# Side-chain replacements in a minibinder against Mucoromycotina glutathione S-transferase 3

The target is mitochondrial glutathione S-transferase 3 from Mucoromycotina.

Target sequence: MPITIPSEYGYVLAASAASALQLVWLAAGVGGARKKAGIPYPYVYAERSQVEKADAEKEKALNLFNCAQRAHQNTLENFPAFNTMLLIGGISHPELSAGAGAVYIFGRILYATGYKTGEPKKRTRGSISYLGFLVLLYTTGSTIYTLLK

Starting binder sequence: GIRALIKILKEFEKALKEFDKNLEHSDDKEQVEIDIRLIRDMKKFFDKILDEFEKPINKDDPESKKMWKIMQKLVRASFEAEIEEIEEELKQ

The two are predicted to dock like this:
């Protein structure tokens, strides 16, 4: 017997697929930044002492590698929670959940641009992602409530 | 729909490449100018994303429309605050 999925859930599936591709793209970016910084495997980050000893050009490359790695790792760490809430919340609220998912995904990119300004506090511009995640908590809770009532 | 979202994504990528390129050749004073240009561009892209989802979400239900409106206001307020902060920095 076929299972019918409403066409509006296509927005949710697109957002989920986009988030997976974003992870792949972030991983590729880490590889590029690692090569420019000269950090060999298996080291995950450049050490603070390496950064402090480096001349300006090397310091910039090391910092960009650390930023790329941190952005990838943070996104990977949150990927299961984000996709769980997106896929569940999308059952009752497919369009709202996909929209919130889009805000989340692009907000992660704003986080990275904040680091590139040289003022670490500006990375908080990416906290817009939390607004998307909060809406997904709402849609997830709404879905569960609707199904259990 | 999706065609509009792909166009927004292409414009978003172009703005990010321009930001990275301009930072490579900037001095400290130019970096603040480059940053506010990026934030203004990002605000435009987020506005387009928020607008693109408004019609589909309005069809979902009244609660979804309300939640979306609140999120729109908060996202826009966050950008406005960031722009104001950087504009103050430029006056130095």
């Amino acid at each position: 017997m076929p299972i019918t999925i409403p066409s509006e859930y296509g927005y949710v599936l697109a957002a989920s697929a986009a988030s997976a591709l974003q992870l792949v793209w972030l991983a590729a970016g880490v590889g590029g930044a690692r090569k420019k910084a000269g950090i060999p495997y298996p080291y995950v980050y450049a050490e603070r002492s390496q950064v402090e000893k480096a001349d300006a050009e090397k310091e910039k490359a090391l910092n960009l590698f650390n930023c790329a790695q941190r952005a990838h790792q943070n996104t990977l760490e949150n990927f299961p929670a984000f996709n769980t809430m997106l896929l569940i919340g999308g059952i009752s609220h497919p369009e709202l959940s996909a929209g919130a998912g889009a805000v989340y995904i692009f907000g992660r990119i704003l986080y990275a641009t904040g680091y590139k300004t040289g003022e670490p506090k500006k990375r908080t511009r990416g906290s817009i992602s939390y607004l998307g995640f909060l809406v997904l908590l709402y849609t997830t809770g709404s879905t569960i409530y609707t199904l259990l009532k | 729909g999706i065609r509009a979202l792909i166009k927004i994504l292409k414009e978003f990528e172009k703005a990010l490449k321009e930001f990275d390129k301009n930072l490579e050749h900037s001095d400290d004073k130019e970096q603040v100018e480059i940053d506010i240009r990026l934030i203004r561009d990002m605000k435009k892209f987020f506005d387009k994303i928020l607008d693109e989802f408004e019609k589909p979400i309005n069809k979902d239900d009244p609660e979804s429309k309300k939640m979306w409106k609140i999120m729109q206001k908060l996202v826009r307020a966050s950008f406005e605050a960031e722009i104001e902060e950087i504009e103050e920095e430029l006056k130095q």

All structures and changes in binding described here are computed predictions, not measurements.

## Binder helix 1 and the end of helix 2

The first design makes the binder replacements F12→Y and M42→V, and it underperforms the starting sequence in silico. F12 rests against the target's F106 and I109, whereas Y12 lies against target A18 and I105 and hydrogen-bonds to the A18 backbone. V42 still reaches target L110. Leaving the nonpolar F106 patch may cost more than the hydrogen bond returns, and both replacements are dropped.

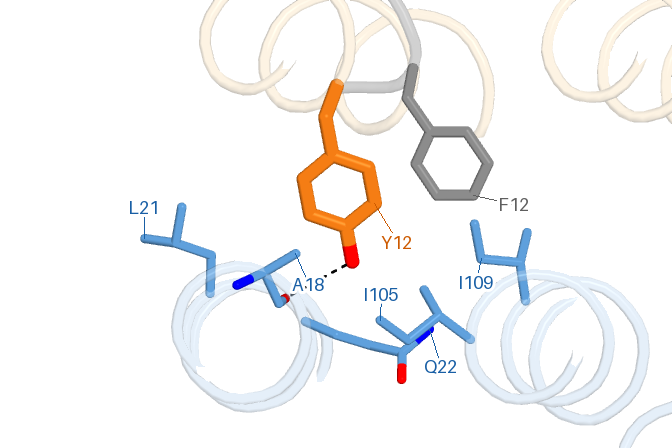
F12→Y near target A18, I105 and I109, with the old binder laid onto the new pose; the old side chain is gray, the new one orange and target residues blue. Only one of the repeated predictions is pictured each time, with dashes for its possible hydrogen bonds; some don't hold up in repeat predictions, and the text doesn't count them.

Pairing I49→V with P56→A is predicted to be advantageous. In binder helix 2, the shorter V49 gives up packing against target F106 and only grazes A102, while position 56 moves from target E95 to Y11. An unfavorable approach of binder D60 to target E95 also disappears. Relief of this repulsion may help, as may removing a proline from a helix. This design becomes the parent sequence.

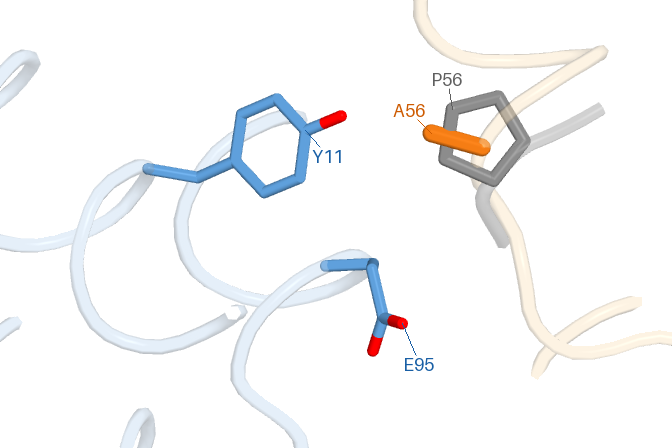
P56→A with target Y11 and E95.

The combination of I2→P and L16→A is predicted to be severely damaging. The complex cannot be modelled with confidence, so the new contacts are unknown. In the parent sequence, I2 has no lasting contact, but L16 sits against the target's W25 and I109. Alanine is probably too short to cover these large nonpolar groups.

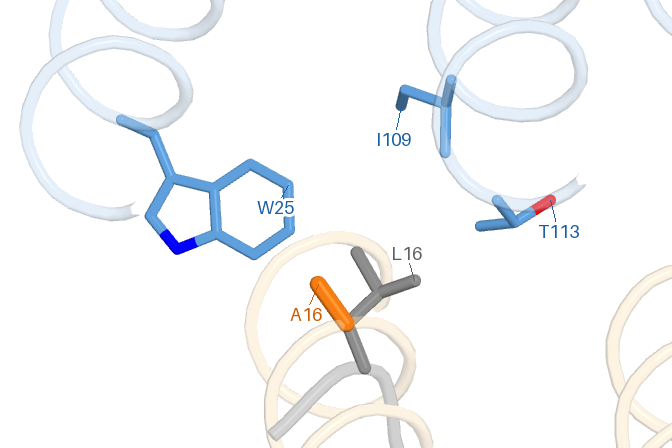
L16→A laid onto the earlier design's pose, with target W25, I109 and T113.

With D60→R as its partner, I2→P gives a design that outperforms the parent sequence in silico. P2 only brushes target Y11. D60 has no stable contact, whereas the long, positive R60 lies against the target's acidic E8 and E95 and forms a salt bridge with E8. Charge pairing plausibly explains the gain, and the result points to L16→A as the main liability in the previous design. I2→P and D60→R are carried forward.

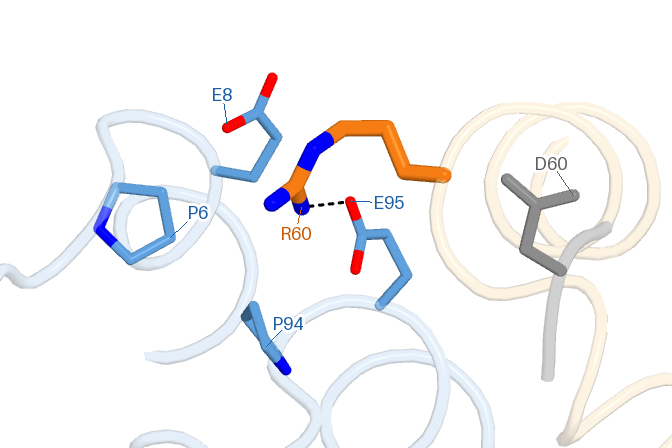
D60→R near target E8 and E95, with the old binder laid onto the new pose.

## The central face and its charged margins

F46→W together with E63→D is predicted to be damaging. W46 meets the same target residues as F46, namely A102, V103 and F106, and D63 loses a marginal contact with target H93. Binder L5 also leaves target Y11. The larger ring may fit less comfortably, but the contacts offer no clear explanation.

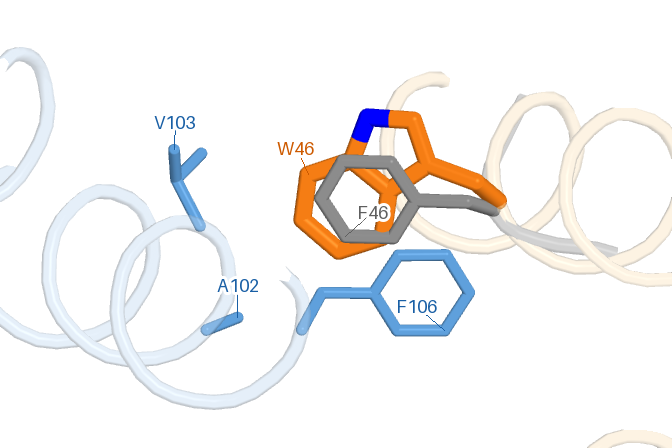
F46→W with target A102, V103 and F106.

A design carrying Q31→W and I39→E underperforms by a wide margin in silico. W31 rests on target T117, which Q31 barely reaches, and E39 adds a salt bridge to the contact that I39 makes with target R125. Binder F19 loses contact with target K116. One possibility is that E39 crowds negative charge beside binder D35 and E82, which already pair with R125.

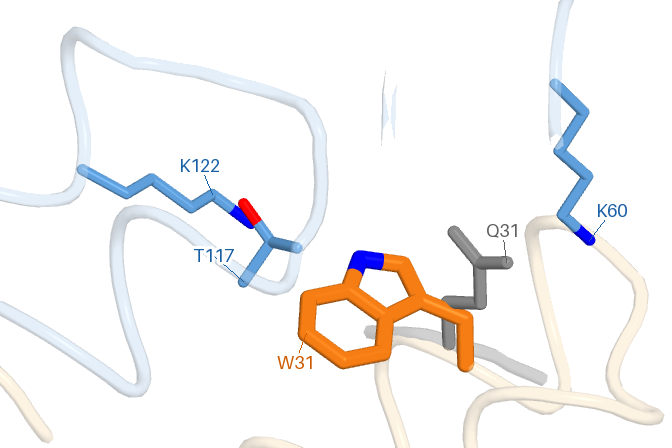
Q31→W with target K60, T117 and K122.

Introducing V49→Q and E89→Q is predicted to be strongly damaging. V49 lies against target F106 in the current parent sequence, but Q49 finds no lasting partner. In helix 3, Q89 escapes the like charge of target E119, yet exchanges a salt bridge with target K122 for a hydrogen bond. Both the polar group near an aromatic patch and the lost charge pair could contribute.

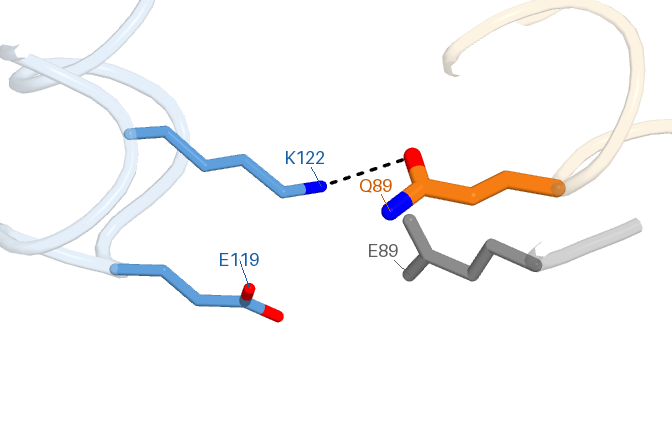
E89→Q with target E119 and K122.

The next design, F19→L with R60→Q, greatly underperforms in silico. F19 covers target T113 and K116, while L19 only skims W25 and I109. Q60 hydrogen-bonds to target E95 but cannot form the salt bridge with E8. This fits a preference for positive charge at binder position 60, although the loss of the F19 ring may matter as well.

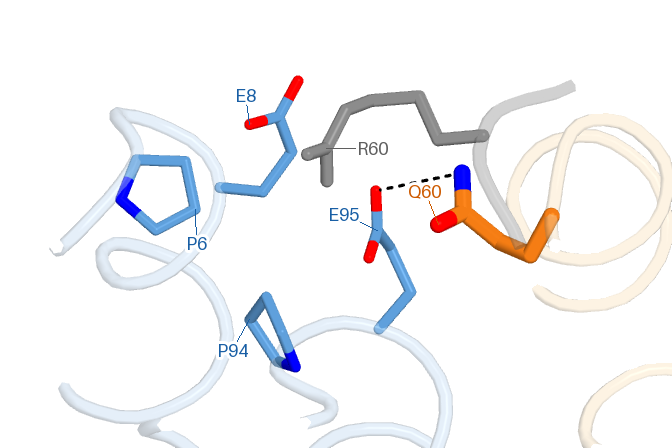
R60→Q with target E8 and E95.

## Around the target's aromatic residues

Replacing two helix 1 residues, L16→Y and F19→I, is predicted to be damaging. Y16 keeps the contacts with target W25 and I109 and adds a hydrogen bond to Q22. I19 retains target T113 and gains W25 and I109, but leaves K116. Two salt bridges are lost, binder D20 with target K116 and binder E24 with target K36, which suggests that the helix settles less favorably.

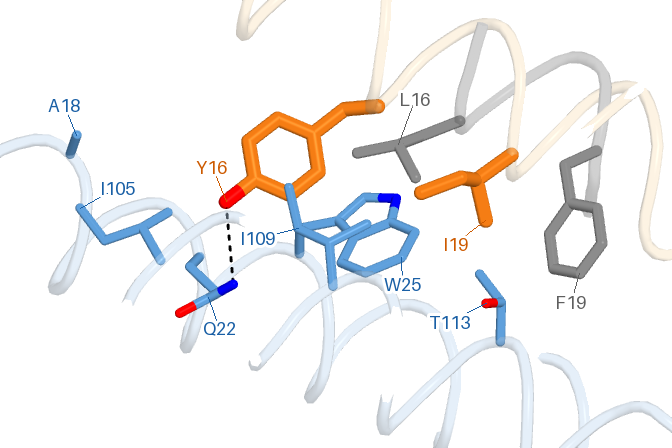
L16→Y and F19→I near target Q22, W25, I109 and T113, with the old binder laid onto the new pose.

F46→I with M67→I is predicted to be tolerated, with no clear gain, so the parent sequence stays. I46 keeps only F106 of its three target partners, while binder F45 also comes to rest on F106, perhaps compensating. In helix 3, I67 contacts target V135 and Y138 just as methionine does. Both sites seem able to accept a branched aliphatic side chain.

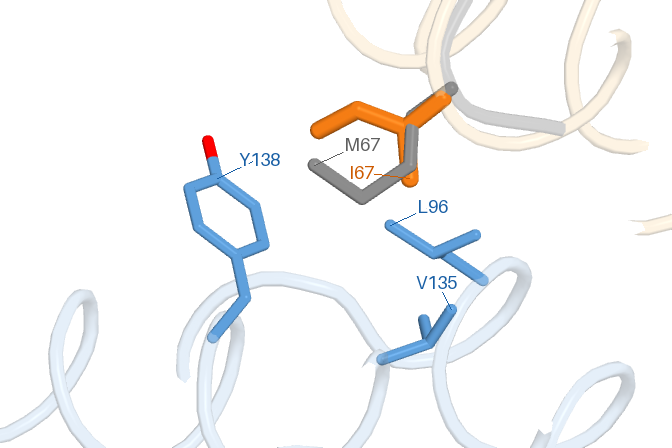
M67→I with target V135 and Y138.

In silico, the design with F53→L and K65→R underperforms. F53 spans target Y11, A98 and G99, whereas L53 reaches only Y11. Neither side chain at binder position 65 has a persistent target contact. The likelier cause is therefore the lost ring, which can lie flat over the small alanine and glycine of the target helix.

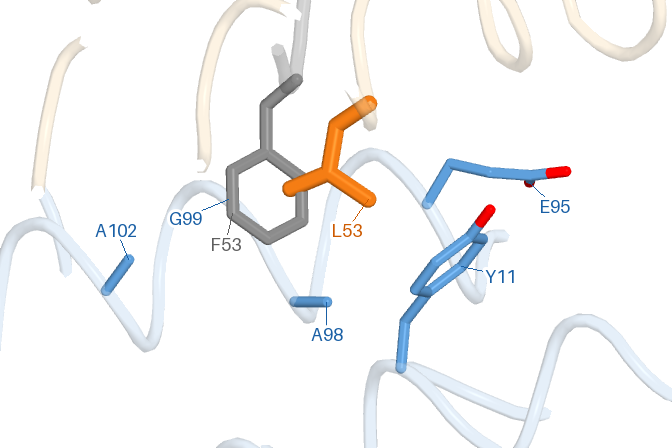
F53→L with target Y11, A98 and G99.

## Binder helix 3 and the neighboring helices

The replacements F12→V and S78→H are predicted to be advantageous. V12 preserves the contact with target F106 that the earlier Y12 loses. S78 scarcely reaches target I128, but H78 lies against both I128 and R125 and hydrogen-bonds to the R125 backbone. The histidine plausibly fills space that serine leaves open, though neither replacement is tested alone. Both enter the parent sequence.

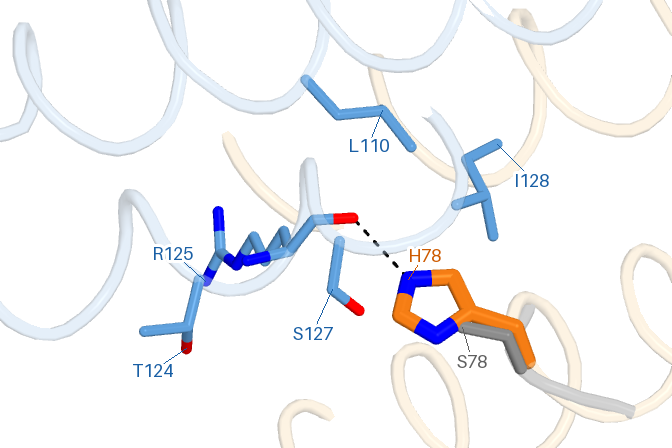
S78→H with target R125 and I128.

Combining L38→F and E82→V is predicted to be tolerated, and the parent sequence is unchanged. F38 adds target I109 to the existing T113 contact, as binder L16 loses I109. V82 still touches target R125 but forms no salt bridge. Either that charge pair is dispensable or the other replacement offsets its loss.

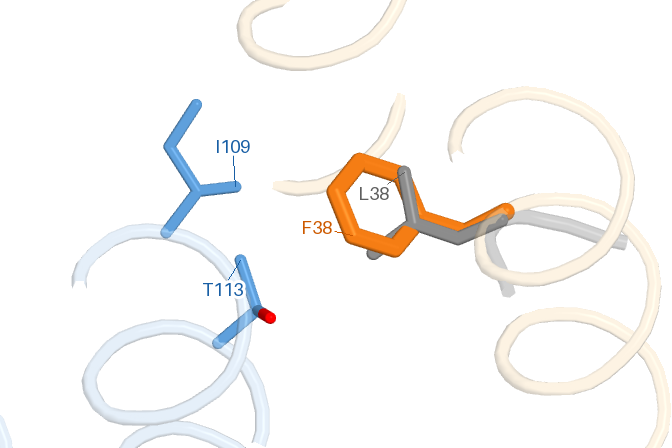
L38→F with target I109 and T113.

L5→M with M42→G underperforms in silico. M5 loses the leucine's contact with target Y11. M42 covers target F106 and L110, whereas G42 hardly meets F106, and binder V12 and V49 lose F106 too. Glycine probably leaves a gap and loosens helix 2. As with M42→V, shortening this side chain accompanies a poorer prediction.

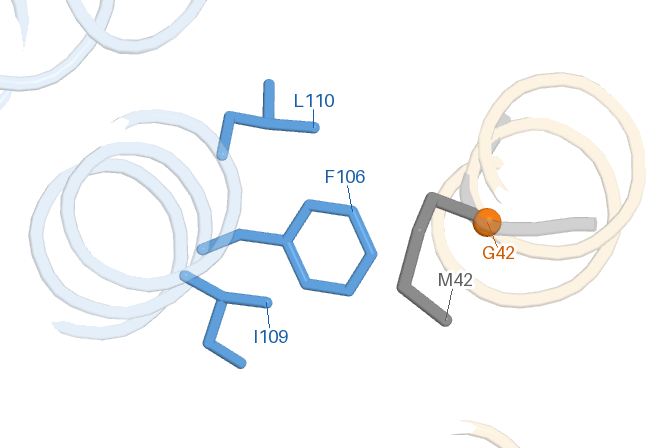
M42→G with target F106 and L110.

L16→Y, this time paired with M67→W, is predicted to be damaging. Y16 again hydrogen-bonds to target Q22 and now touches L26 as well as W25 and I109. W67 adds target L96 to V135 and Y138. However, binder D35 loses its salt bridge with target K122, and binder L5 and V49 leave target Y11 and F106, respectively. The extra bulk may shift the binder off these partners.

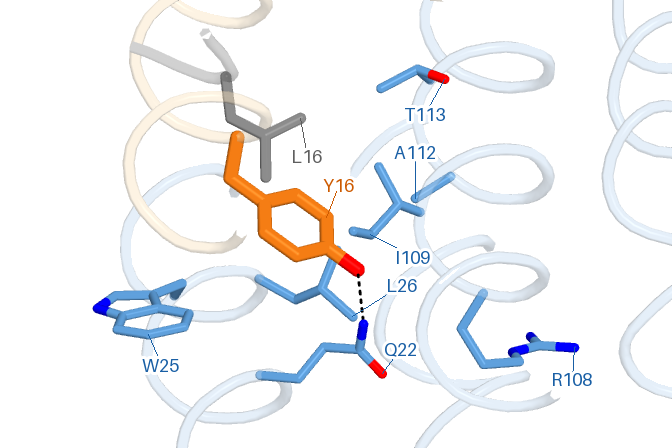
L16→Y with target Q22, W25, L26 and I109.

## The overall interface

The best design carries I2→P, F12→V, I49→V, P56→A, D60→R and S78→H. It far outperforms the starting sequence in silico, and its interface is modelled with confidence.

Final binder sequence: GPRALIKILKEVEKALKEFDKNLEHSDDKEQVEIDIRLIRDMKKFFDKVLDEFEKAINKRDPESKKMWKIMQKLVRAHFEAEIEEIEEELKQ

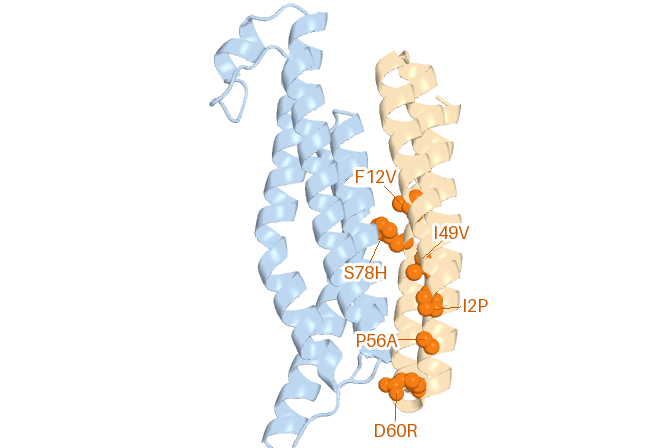
The whole final complex, with the target pale blue, the binder pale orange and side chains that differ from the start as orange spheres.

Because replacements come in pairs, preferences at single positions are inferences. The predictions favor a nonpolar center, with binder V12, M42, F46 and V49 surrounding target F106. They favor leucine at binder position 16 against target W25 and I109, and phenylalanine at 19 against T113 and at 53 across Y11, A98 and G99. Isoleucine appears acceptable at binder positions 46 and 67.

At the margins, the predictions favor complementary charge: binder R60 toward target E8 and E95, and acidic residues at binder positions 20, 24, 35 and 89 toward target K116, K36, K122 and R125. Histidine at binder position 78 appears to suit target R125 and I128.

The predictions disfavor designs that shorten binder residue 16 or 42, place glutamine at 49, 60 or 89, or add an acid at 39. Tyrosine at 12 or 16 and tryptophan at 31, 46 or 67 also occur only in poorer designs, even where they add contacts.